Engineer: This nanobody covers a surface of strands and loops, with both charged and aromatic side chains, on the RNA 2',3'-cyclic phosphodiesterase of Methanothermobacter thermautotrophicus.

The target is: MKVRAFLAVDLDEGLRDHVSRIQDTLKSADAQVKFVEPENLHFTLKFFGDVGEGKLRRIENVVRDTLRGYEPFEISIRGAGVFPNPRYIRVVWLGVENPETFSDLQRSLDMEFVKMGFRPERDYVPHLTVGRVKGPRNRDKLAELIGELQNVEVGSMRVSEVSLKRSELTPAGPIYTDMEVFRL

The starting binder is: EVQLVESGGGVVQPGGSLRLSCAASGFTISGAVLYWYRQAAGIERELIASILPDGRAYYVDSVKGRFTISRDNSENTMYLQMNSLRAEDTGLYYCTAEEGGPRLNEPDDRIDYWGQGTLVTVSS

Analyst: Every structure and binding effect here is computed rather than measured. Numbering is sequential along each chain, with no antibody scheme.

Engineer: The backbone of binder G31, in CDR1, hydrogen-bonds to target R122. What happens to affinity with G31E?

Analyst: Predicted affinity falls sharply, and no reliable pose emerges. The loop may need glycine's small size or flexibility.

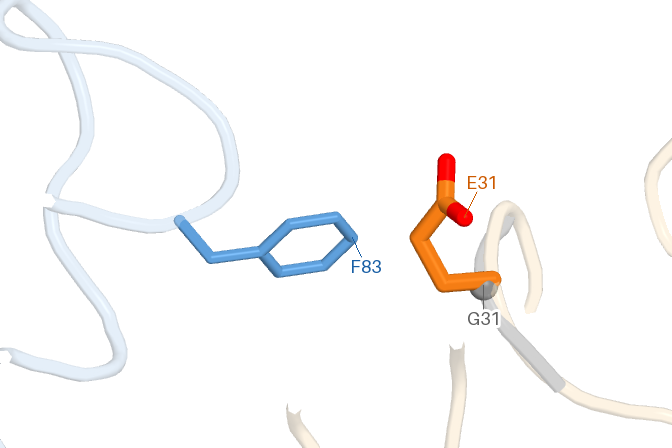
G31E near target F83, with the old residue gray, the new one orange and the target blue. Only one of the repeated predictions is pictured each time, with dashes for its possible hydrogen bonds; the text follows the consensus of the predictions, so the two can differ.

Engineer: In CDR3, binder T96 grazes target R119, and R103 rests against target W93, V125 and H127. Could T96K+R103K weaken the interaction?

Analyst: Yes, it likely weakens it greatly. The binder's placement becomes uncertain, and neither lysine can be blamed separately.

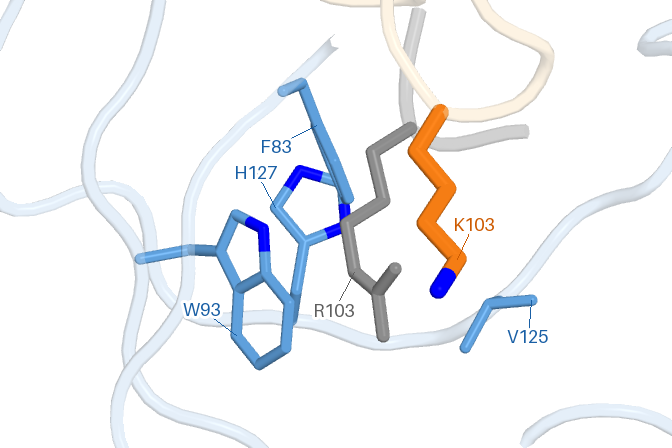
R103K with target F83, W93, V125 and H127.

Engineer: Also in CDR3, G100 makes a backbone hydrogen bond to target R122, and N105 lies against target T44. Does G100S+N105R weaken or strengthen binding?

Analyst: It is predicted to weaken it severely. With no dependable pose, the contacts cannot say why.

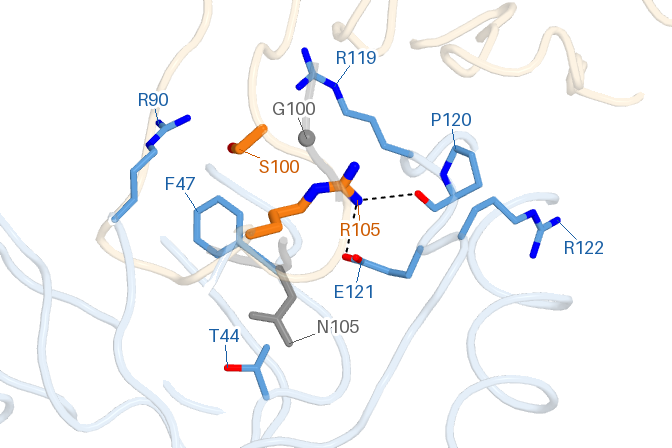
G100S+N105R amid target T44, F47, R90, R119 and R122.

Engineer: I'm deciding whether to order N105T, which changes only that neighbor of target T44. Does it bind better or worse than the baseline?

Analyst: Better by prediction, so it becomes the baseline. Threonine still meets T44, on a target strand. Binder R103 gains a backbone hydrogen bond to target H127, while binder R56 loses its salt bridge to target D123. The loop may settle more favorably, though the contacts give no clear cause.

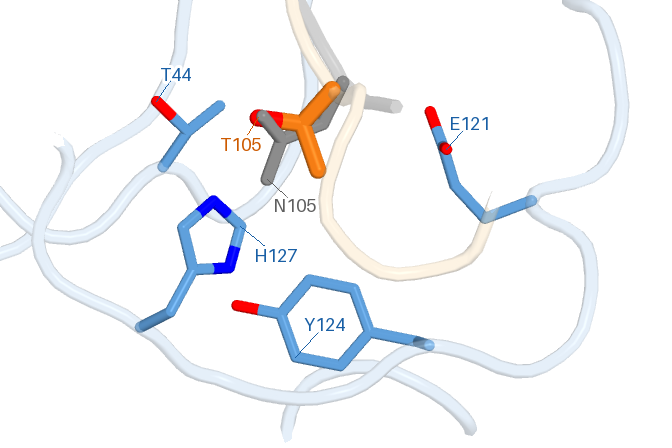
N105T with target T44, E121, Y124 and H127.

Engineer: Besides that bond, binder R103 now touches target F83, W93, V125 and H127. Does the R103G design hold on more tightly?

Analyst: Seemingly not; its modelled grip loosens drastically, leaving no trustworthy pose. Removing the long side chain probably sacrifices packing against this largely aromatic patch.

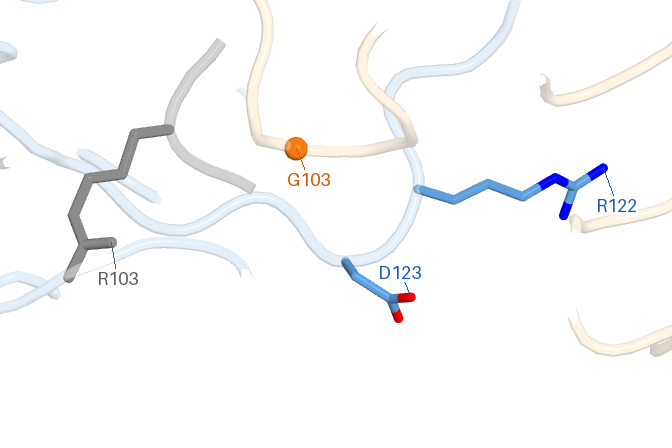
R103G near target R122 and D123.

Engineer: In the baseline, binder G100 only brushes target F83 and R122. What happens to affinity with G100S alone?

Analyst: Predicted affinity probably falls, so glycine stays. The serine's backbone bonds to target R122, and binder P102 gains a backbone bond to target V125, but binder L104 leaves target V91. Those contacts don't clearly explain a loss.

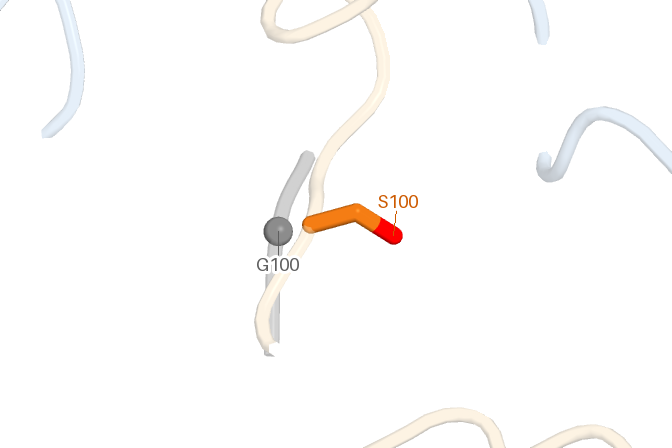
G100S, with no target residue close enough to draw.

Engineer: Back to binder R103, on the patch around target W93. Could R103T weaken the interaction?

Analyst: Yes, weakening is expected. Threonine instead meets target E121 and R122, hydrogen-bonding to the latter's backbone, while binder P102 loses target D123 and V125. The shorter side chain seems unable to reach the aromatic patch.

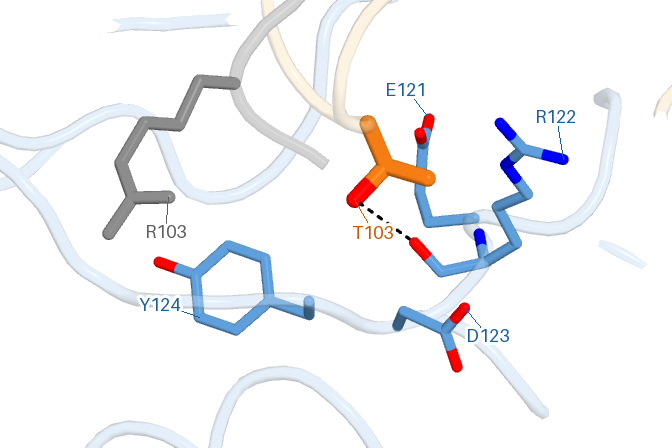
R103T with target E121, R122, D123 and Y124.

Engineer: Binder P53, in CDR2, has only glancing contact with target R122. Does P53W weaken or strengthen binding?

Analyst: It weakens predicted binding, and the pose is unresolved. The indole may be too bulky, or the loop may depend on proline's rigidity.

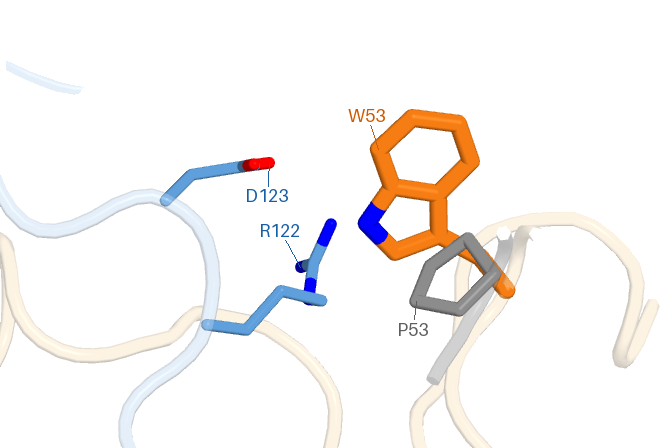
P53W beside target R122 and D123.

Engineer: R103F puts a ring where the binder's arginine meets target F83, W93, V125 and H127. If I order it, should I expect better or worse binding?

Analyst: Far worse; computed binding drops, with no convincing pose. An aromatic patch apparently needn't welcome an aromatic partner. Arginine's reach, flexibility or charged tip may matter more.

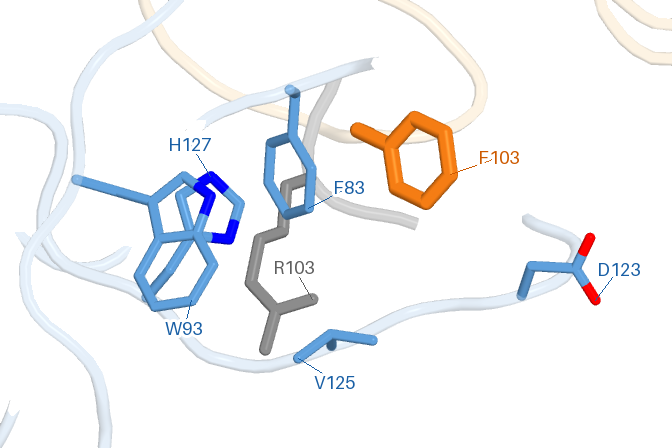
R103F with target F83, W93, D123, V125 and H127.

Engineer: Binder T105 sits against target T44. Does the T105Y design hold on more tightly?

Analyst: Seemingly not; its predicted grip stays similar, and threonine remains. Tyrosine reaches target F47, Y124 and H127 and hydrogen-bonds to the backbones of D123 and V125. However, binder P102 loses target F83, D123 and V125, so gains and losses may cancel.

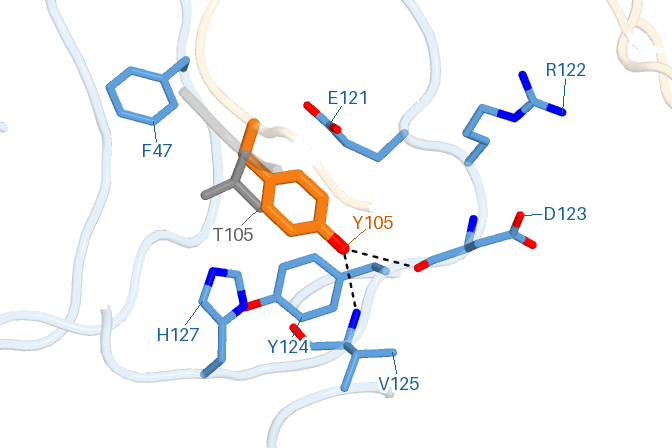
T105Y among target F47, D123, Y124, V125 and H127.

Engineer: Binder L52, in CDR2, leans on target P120. What does L52W do to affinity?

Analyst: Modelled affinity falls steeply, and the binder has no clear placement. Leucine suits proline's nonpolar ring, whereas tryptophan may crowd this spot.

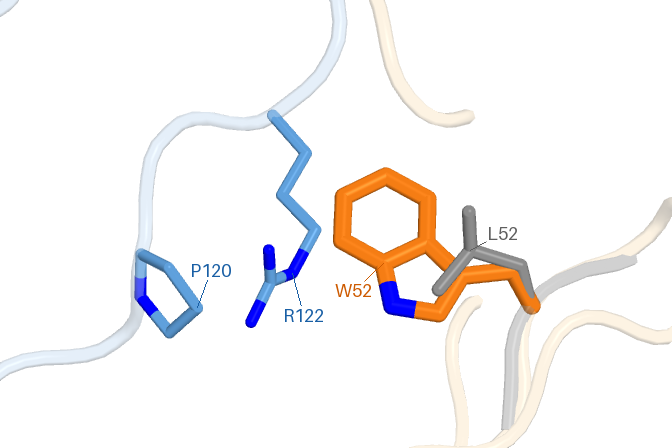
L52W near target P120 and R122.

Engineer: Binder Y35, in CDR1, lies against target R119, and Y58, in CDR2, against target V114 and P120. Could Y35E+Y58W weaken the interaction?

Analyst: Unlikely; it is predicted to strengthen it greatly, and both changes join N105T in the baseline. E35 forms a salt bridge with target R119. W58 hydrogen-bonds to the backbone of target G117 and covers F118, R119 and P120. The pose shifts, giving binder E98 a salt bridge to target R122, while framework Y37 and L47 let go of target R119. Charge pairing and broader packing could both help, but this design cannot separate them.

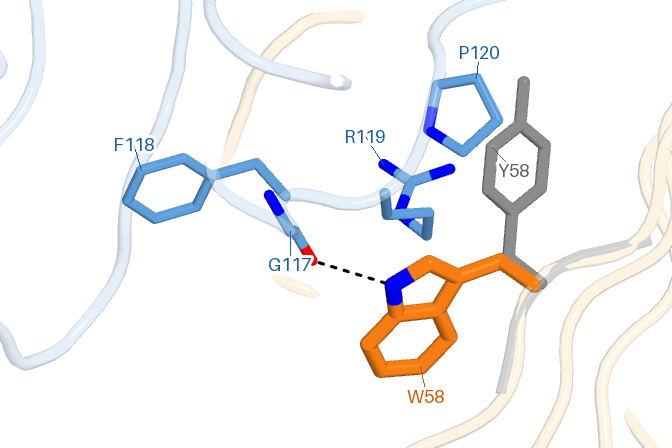
Y58W with target G117, F118, R119 and P120.

Engineer: Binder W58 now spans target G117 to P120. With E35 kept, does W58Y weaken or strengthen binding?

Analyst: It weakens computed binding greatly. Tyrosine keeps target R119 and P120 but loses F118 and the G117 bond. The pose shifts, and binder E98 loses its bonds to target R122. So tryptophan matters in its own right, at least alongside E35, probably by combining a broad ring with a well-placed hydrogen-bond donor.

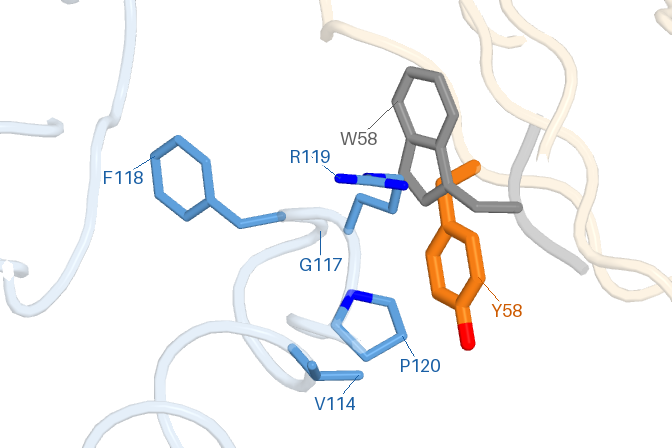
W58Y with target V114 and G117 through P120.

Engineer: What about ordering W58A, which leaves a methyl group in place of the indole on that target loop? Better or worse?

Analyst: Far worse in the predictions, with no credible pose. Alanine offers neither the ring nor the donor, which fits the same explanation.

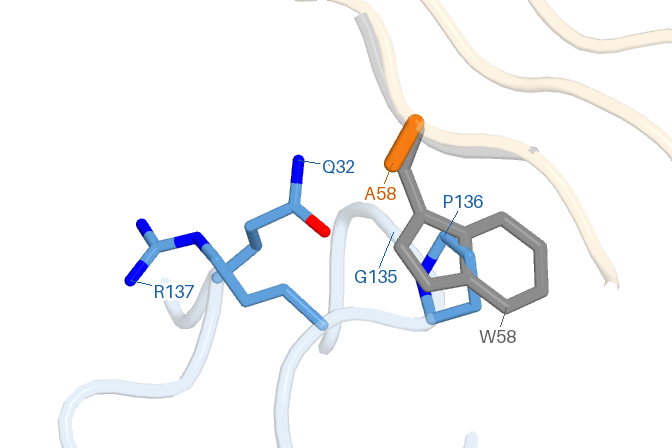
W58A with target Q32, G135, P136 and R137.

Engineer: Binder V33, in CDR1, touches target R122. Does the V33Q design hold on more tightly?

Analyst: Seemingly yes; predicted binding improves, and V33Q enters the baseline. Glutamine keeps that contact and adds hydrogen bonds to target R119 and the backbone of P120. Binder E98 also gains a salt bridge to R119. The amide probably helps by reaching polar partners that valine cannot bond with.

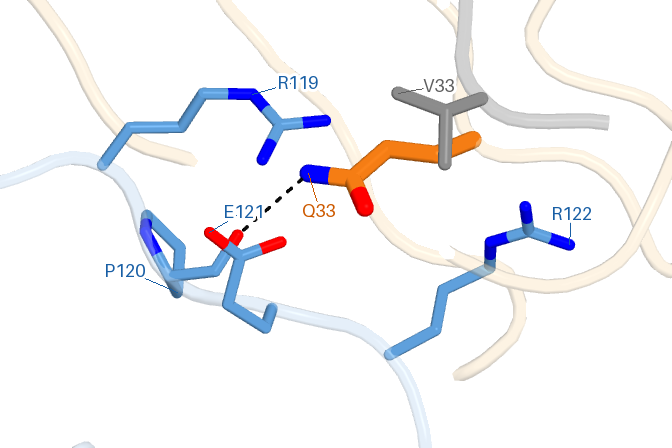
V33Q with target R119, P120, E121 and R122.

Engineer: Binder T105 now only skims target F47 and R132. What happens to affinity with T105R?

Analyst: It is expected to fall sharply. Arginine rests on target F47 but comes near the positive R119. The pose shifts, and binder Q33 loses its hold on target R119, P120 and R122. Charge repulsion is a plausible cause, since bulky tyrosine is tolerated here in an earlier baseline.

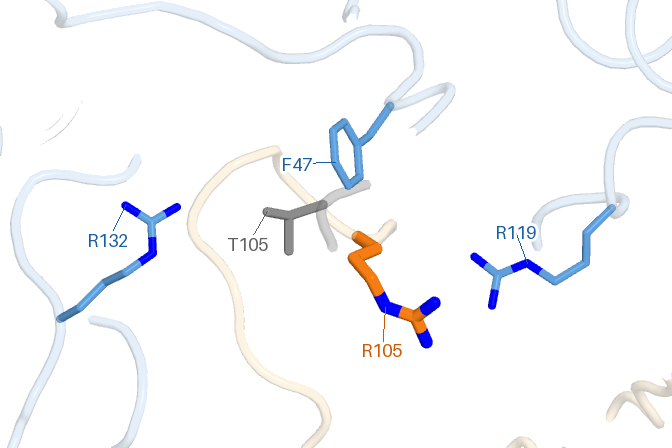
T105R with target F47, R119 and R132.

Engineer: Which design ranks highest overall?

Analyst: V33Q+Y35E+Y58W+N105T, which is predicted to bind far better than the start, with a confidently modelled interface.

Its sequence is: EVQLVESGGGVVQPGGSLRLSCAASGFTISGAQLEWYRQAAGIERELIASILPDGRAWYVDSVKGRFTISRDNSENTMYLQMNSLRAEDTGLYYCTAEEGGPRLTEPDDRIDYWGQGTLVTVSS

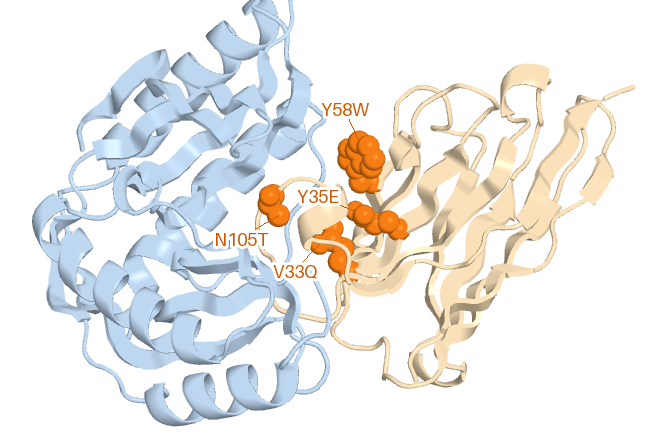
The whole final complex, with the target pale blue, the binder pale orange and side chains that differ from the start as orange spheres.

Engineer: So what does this target want from a binder?

Analyst: The predictions favor a close hold on the target loop from G117 to R122. That means tryptophan at binder position 58 for packing and a backbone bond, glutamine at 33 for hydrogen bonds, and acidic E35 and E98 facing the loop's arginines, though E35's own contribution is not isolated. In CDR3, E106, D109 and D112 also pair with target R4, R132 and R90 respectively, but no change tests them.

At binder position 103 they favor arginine, which finally rests on target F83 and V91, although its alternatives are compared only before the pose shifts. Position 105 suits neutral threonine, with tyrosine comparable in the earlier pose. They disfavor arginine at 105, smaller side chains at 58, tryptophan at 52 or 53, glutamate at 31 and probably serine at 100.